# Fitting a helical minibinder to a polar surface

A surface rich in serine, threonine and glutamine poses an awkward chemical problem. Its groups are already well served by water, and a binder has to repay the cost of displacing that water through close fit or well-placed hydrogen bonds. The site here, on a DUF2188 domain-containing protein from Pseudomonas, was such a surface, made up of a helix, the loops on either side and part of a strand.

Target sequence: MSGNYPFVVHYRLHGQAHSVEVESASEAFTPSQARTHVESLHTSVNSSDITDISVSAGQQGGPSEPGHKQAS

Starting binder, 81 residues: MSRKEIIKIIKKRIERLMREAAKMPDAIFERQVLNNLWDRLERLEKEEISEAEFQKIVAKFYYILRNVAEELERRRRRRLS

Predicted starting complex, target first:
């Protein structure tokens, strides 16, 4: 089953919230993989400074148009 | 061992893992991590940082590379005919 699955990794760095989009061929993107990715982006920081790692599903295509007039 | 020698060793390990990942169409995550490390490593070669900071970054590289190698090995085992 090939394909790219988008994910968003949420984390805190020195108490500040961050997020990054990641792609994987697997539907199951683990917190361990997420940490590895985030640490590869921040090699100068201590691992303990990266906290609250979580993963959510990403969107494959952001909103391309405002869409239609809607009731809300 | 000099910084240039250490960086050269790490570059060779990254290149080996990149060649392994290139044979696996589904190793997208591993290729992304390896590219991040390669880009950082090229900047590291030009940086003026303390020896202590350099060694911390090197240790981080080895830790991350070990994780990538383990992920590639898991993919290889799943693709075994």

The binder met the site with its second and third helices. Each candidate was made by mutating the best design so far, called the template, and was compared with it. All structures and binding effects here were model predictions, and experiments might show something different.

## Candidate 1: Q32Y and N67H

Q32Y with N67H probably made a worse binder. In the template, Gln32 on helix 2 had only grazed the target's Val22, Glu23 and His37, while Asn67 on helix 3 hydrogen-bonded to target Thr36. The candidate could not be placed reliably on the target, so neither ring could be singled out as the cause.

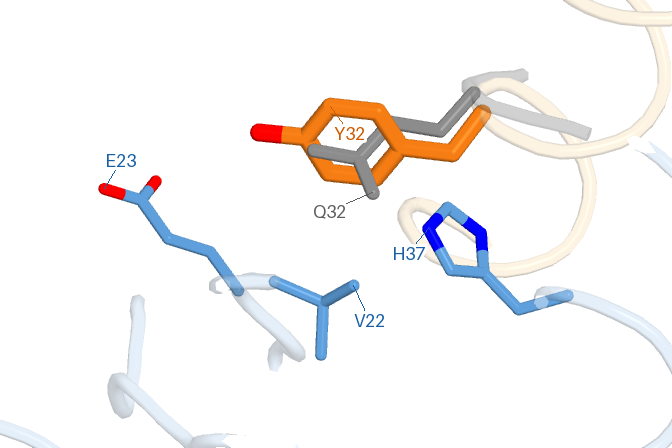
Q32Y near target Val22, Glu23 and His37, with the old side chain in gray, the new one in orange and target residues in blue. Dashes in these pictures mark polar contacts in a single prediction; only those that persist from model to model count as bonds in the text.

## Candidate 2: N36Y and I57F

For N36Y with I57F, the predicted binding outlook was strongly negative. Binder Asn36, on helix 2, had hydrogen-bonded to target Ser40 and rested against it and Leu41. Binder Ile57, on helix 3, had touched target Thr43. Two aromatic rings may have needed more room than was available, although no dependable complex emerged to show a clash.

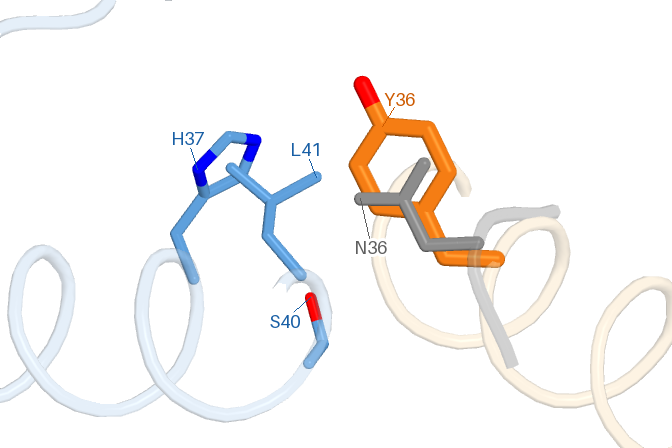
N36Y beside target His37, Ser40 and Leu41.

## Candidate 3: I57T and I64E

When the binder took on I57T and I64E, its predicted engagement was severely impaired. These helix 3 isoleucines had covered the target's Thr43 and its Glu39 and Ser40, respectively. The candidate's position was uncertain, but the pair gave up nonpolar surface and would have brought a carboxylate close to target Glu39. Either could have been costly.

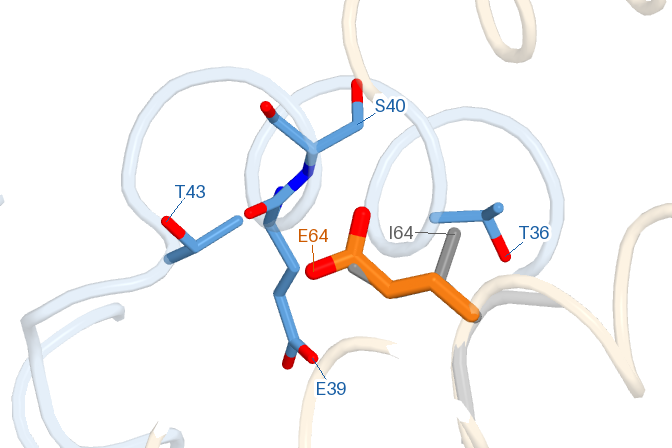
I64E near target Thr36, Glu39, Ser40 and Thr43, with the variant overlaid on the earlier design's pose.

## Candidate 4: I64Q

The I64Q variant was expected to bind far less tightly than the template, and it found no well-defined binding mode. Glutamine is uncharged, so repulsion from target Glu39 was not needed to spoil this position. Together with the glutamate candidate, this suggested that a nonpolar side chain at binder position 64 was important for covering target Glu39 and Ser40.

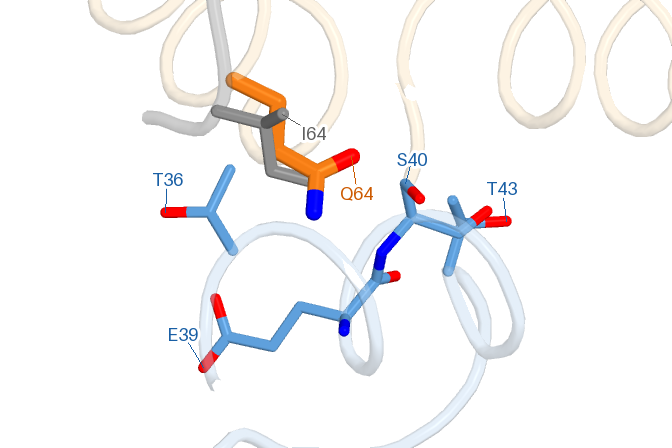
I64Q with target Thr36, Glu39, Ser40 and Thr43.

## Candidate 5: V33N and R40I

With V33N and R40I, both on helix 2, the modelled binder held the target much less avidly. Binder Val33 had lain against target Thr36, and binder Arg40 had hydrogen-bonded to the target's loop residues Thr43 and Ser44. The pair put an amide at a nonpolar contact and hydrocarbon at a polar one. With the docking unresolved, their effects could not be separated.

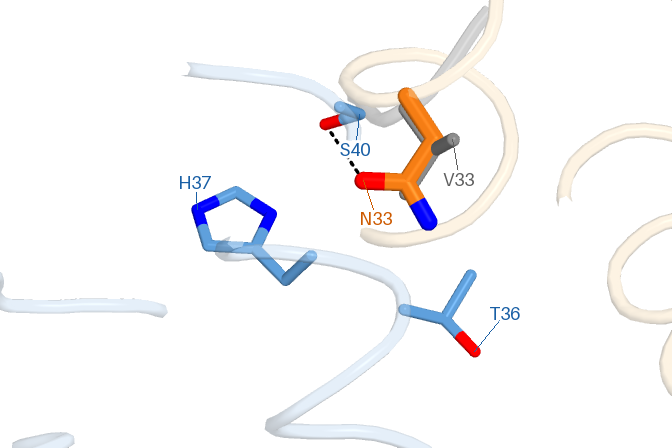
V33N near target Thr36, His37 and Ser40.

## Candidate 6: I28V

I28V was probably neutral for binding. Binder Ile28, on helix 2, had leaned on Glu23 in the target's strand. Valine kept that contact and also touched target Asn4. A slightly shorter branched side chain apparently served equally well at this edge of the site.

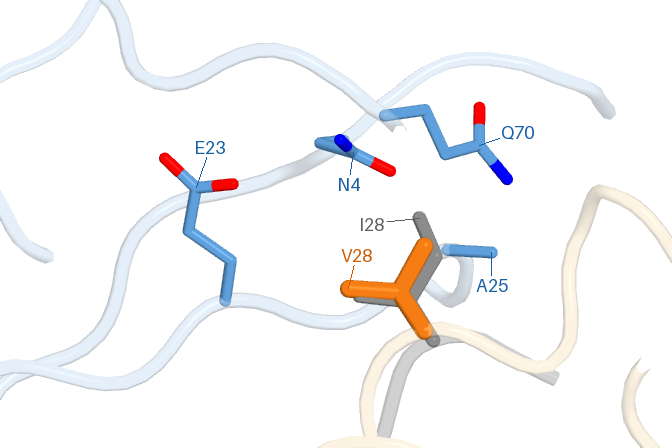
I28V with target Asn4, Glu23 and Ala25.

## Candidate 7: N67Q

The binding outlook for N67Q was likely neutral. Lengthening the binder's amide side chain by a methylene broke its hydrogen bond to target Thr36 and left only a glancing contact. That bond seemed to have been worth little, as often happens when water can take a partner's place.

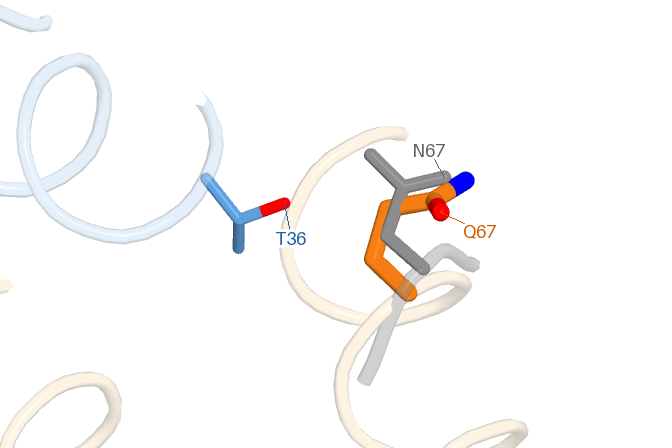
N67Q opposite target Thr36.

## Candidate 8: E15R and I28V

When the binder took on E15R and I28V, its predicted engagement was preserved. Binder position 15, on helix 1, made no persistent contact with the target as glutamate or arginine, which probably explained why reversing its charge mattered so little. Val28 again met target Asn4 and Glu23, and the template kept its isoleucine.

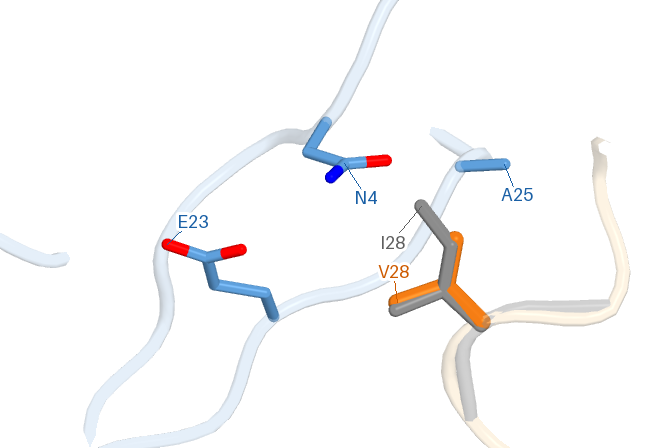
I28V near target Asn4, Glu23 and Ala25.

## Candidate 9: I28Y and N36F

The variant with I28Y and N36F was expected to bind less tightly than the template. Its placement was too uncertain to show what became of the binder's contacts with target Glu23, Ser40 and Leu41. Both candidates with a ring at binder position 36 had now fallen behind. Crowding there was plausible, but each carried another mutation that could have been responsible.

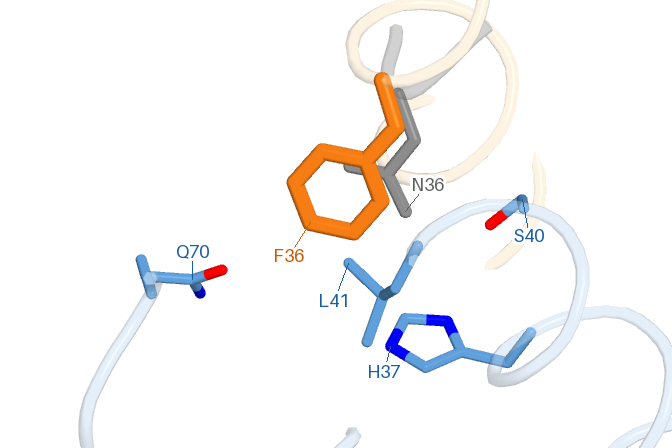
N36F beside target His37, Ser40 and Leu41.

## Candidate 10: V33F

With V33F, the binder was predicted to bind far less avidly. Binder Val33 had sat against Thr36 on the target helix, and the phenylalanine version yielded no trustworthy arrangement of the two proteins. Since both side chains are hydrophobic, size or shape was the likelier problem: a ring may have held the helices apart.

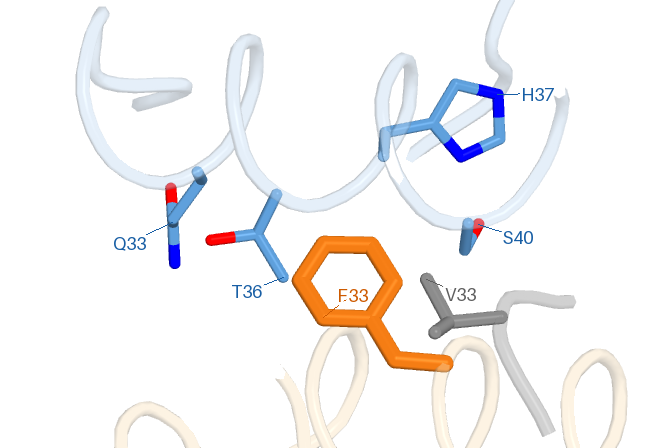
V33F facing target Gln33, Thr36, His37 and Ser40.

## Candidate 11: E71A

E71A probably left binding unchanged. Binder Glu71, farther along helix 3, had only brushed target Gln33, and alanine made no lasting contact. The carboxylate appeared to contribute little in this template.

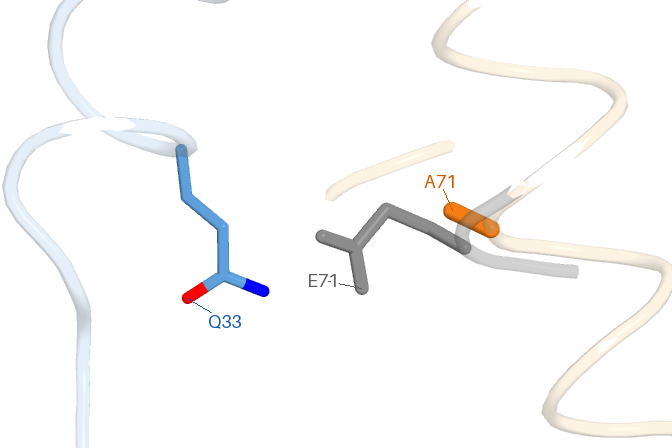
E71A near target Gln33.

## Candidate 12: K60E

For K60E, the predicted binding outlook was sharply negative. Binder Lys60, on helix 3, had lain across target Glu39 and Thr43, forming a salt bridge with Glu39 and hydrogen bonds to Ser47 and the backbone of Val45. The candidate had no settled pose. Glutamate lacks lysine's reach and cannot donate those bonds, and it would probably also have repelled target Glu39.

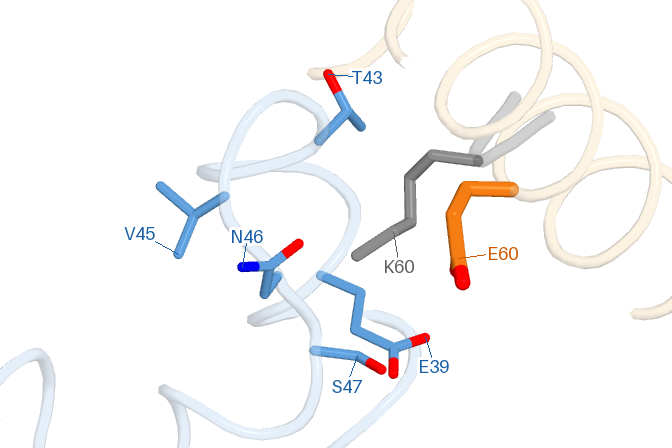
K60E with target Glu39, Thr43, Val45, Asn46 and Ser47.

## Candidate 13: N36T

When the binder took on N36T, its engagement was likely preserved. The new threonine still rested against target Ser40 and Leu41, although the hydrogen bond to Ser40 disappeared, as did binder Val33's contact with target Thr36. A compact fit seemed to matter more at this position than the hydrogen bond.

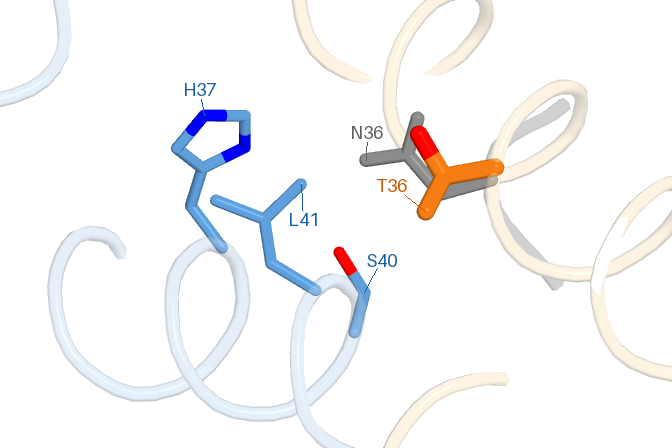
N36T beside target His37, Ser40 and Leu41.

## Candidate 14: F29I

The F29I variant was expected to bind about as well as the template. The binder's Phe29, on helix 2, had touched the target's own Phe29, Gln33 and Thr36. Isoleucine kept the contact with target Phe29 but otherwise turned to the strand residues Val22, Glu23 and Ser24. Elsewhere, binder Val33 gained target Ser40 and binder Ile57 lost target Thr43. The exchanges apparently balanced, and the starting design remained the template.

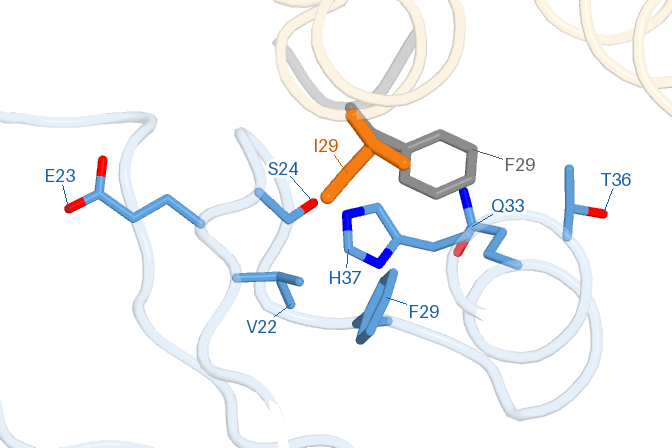
F29I among target Val22, Glu23, Ser24, Phe29, Gln33 and Thr36.

## Candidate 15: N67F

With N67F, the binder was predicted to hold the target more avidly. In place of asparagine's hydrogen bond to target Thr36, the ring spread across Ser32, Gln33 and Thr36 at the start of the target helix. Even polar residues offer carbon surface, and covering it probably paid better than the old bond. The gain came although binder Val33 no longer touched target Thr36 and Lys60 no longer lay against target Glu39. N67F was carried forward in the new template.

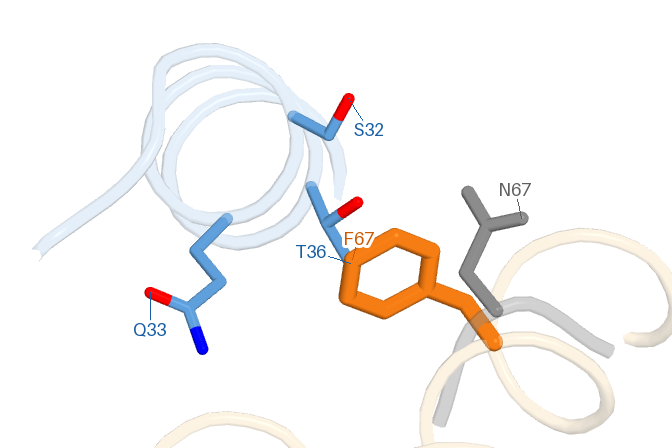
N67F opposite target Ser32, Gln33 and Thr36.

## Candidate 16: F61Q and I64P

F61Q with I64P probably made a much worse binder, and no credible complex was found. On helix 3, Phe61 had covered target Thr43, and Ile64 had covered target Glu39 and Ser40. Both large nonpolar side chains were lost, and proline may also have distorted the helix. Because position 64 was already sensitive, the result said little about Phe61 alone.

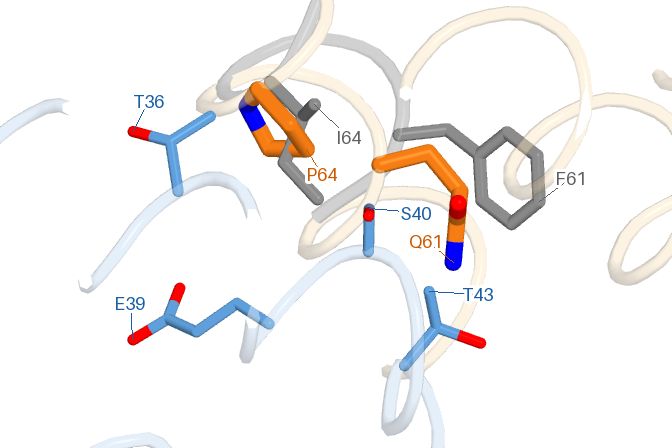
I64P and F61Q near target Thr36, Glu39, Ser40 and Thr43, with the variant superposed on the earlier design's pose.

## Candidate 17: F29N and R40N

For F29N with R40N, the predicted binding outlook was positive. Binder Asn29 kept the contact with target Phe29, gave up those with Gln33 and Thr36, and hydrogen-bonded to His37. Binder Asn40 stayed against target Thr43 but exchanged arginine's bonds to Thr43 and Ser44 for one to the backbone of Ser40.

The smaller side chains may have let the helices settle together, since binder Val33 now reached target Ser40 and Ile64 reached target Thr36. Binder Lys60 meanwhile lost its salt bridge to target Glu39 and its bond to Ser47. Neither mutation could be credited alone, and both joined N67F in the template.

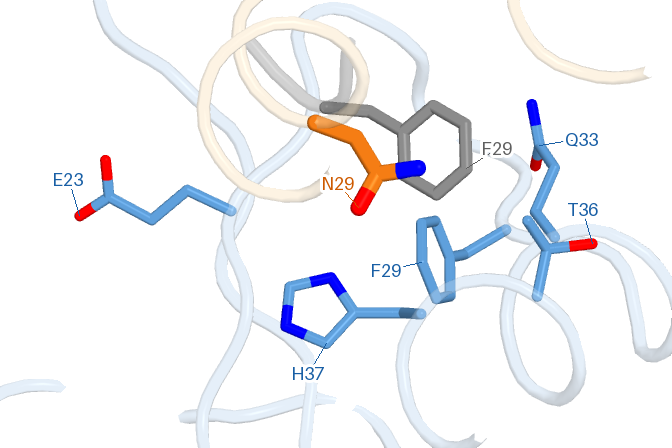
F29N with target Phe29, Gln33, Thr36 and His37.

## Candidate 18: K60H

When the binder took on K60H, its engagement was likely impaired. In this template, Lys60 had touched target Thr43 and hydrogen-bonded to the backbone of Val45. Histidine instead lay against target Glu39 and bonded to it and to the backbone of Thr43, while binder Ile64 lost target Thr36. The new bonds did not compensate. As with glutamate, the loss of a long, positively charged donor that could reach into the loop was a plausible cause.

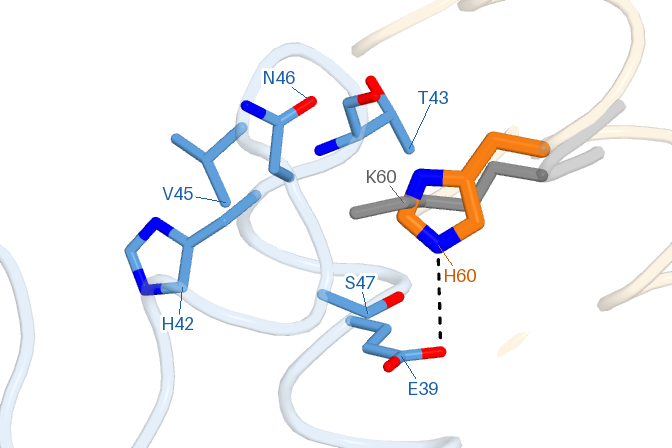
K60H with target Glu39, Thr43 and Val45.

## Candidate 19: Y63R

The Y63R variant was expected to bind about as tightly as the template. Binder Tyr63, on helix 3, had made no sustained contact, whereas arginine formed a salt bridge with target Glu39 and a hydrogen bond to Ser47. The contacts did not explain the lack of gain, though ordering and dehydrating an arginine may have offset them. Tyrosine was retained.

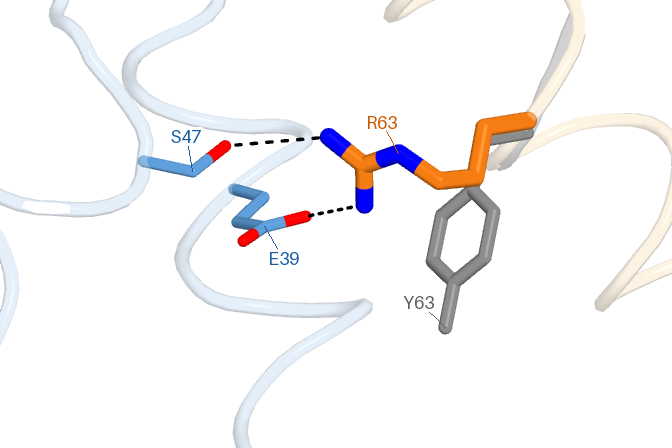
Y63R with target Glu39 and Ser47.

## What the predictions favored

The best design overall was candidate 17, carrying F29N, R40N and N67F. It was predicted to bind far better than the starting design, with a confidently modelled interface.

Final sequence: MSRKEIIKIIKKRIERLMREAAKMPDAINERQVLNNLWDNLERLEKEEISEAEFQKIVAKFYYILRFVAEELERRRRRRLS

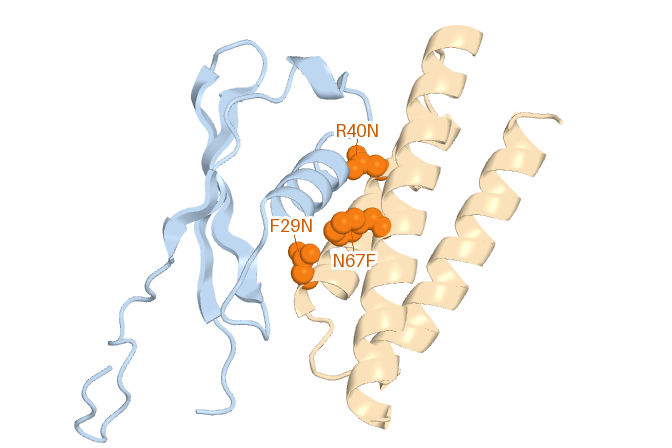
The whole final complex, with the target in pale blue, the binder in pale orange and the side chains that differ from the start as orange spheres.

The predictions favored nonpolar cover along the target helix, with each side chain sized to its place. Binder position 67 did best with phenylalanine over target Ser32, Gln33 and Thr36. Position 64 suited isoleucine against target Thr36, Glu39 and Ser40, and position 33 suited a small valine, finally against target His37 and Ser40. Binder Leu37 and Phe61 covered target Ser40 and Thr43, though neither was tested alone.

Among the polar positions, the models preferred lysine at binder position 60, reaching the backbone of target Val45. They favored asparagines at 29 and 40 as a pair, bonded to target His37 and the backbone of Ser40, and accepted compact asparagine or threonine at 36. The final binder also had hydrogen bonds from Lys56 to target Asn46 and from Glu71 to target Gln33, but their worth in that design was untested.

The clearest things to avoid, by these predictions, were a bulky ring at binder position 33, a polar side chain at 64, and glutamate or histidine at 60. Rings at 36 were suspect only on the evidence of paired mutations. Side-chain hydrogen bonds and salt bridges often came and went with little predicted effect, so on this polar surface a close fit appeared to be the better guide.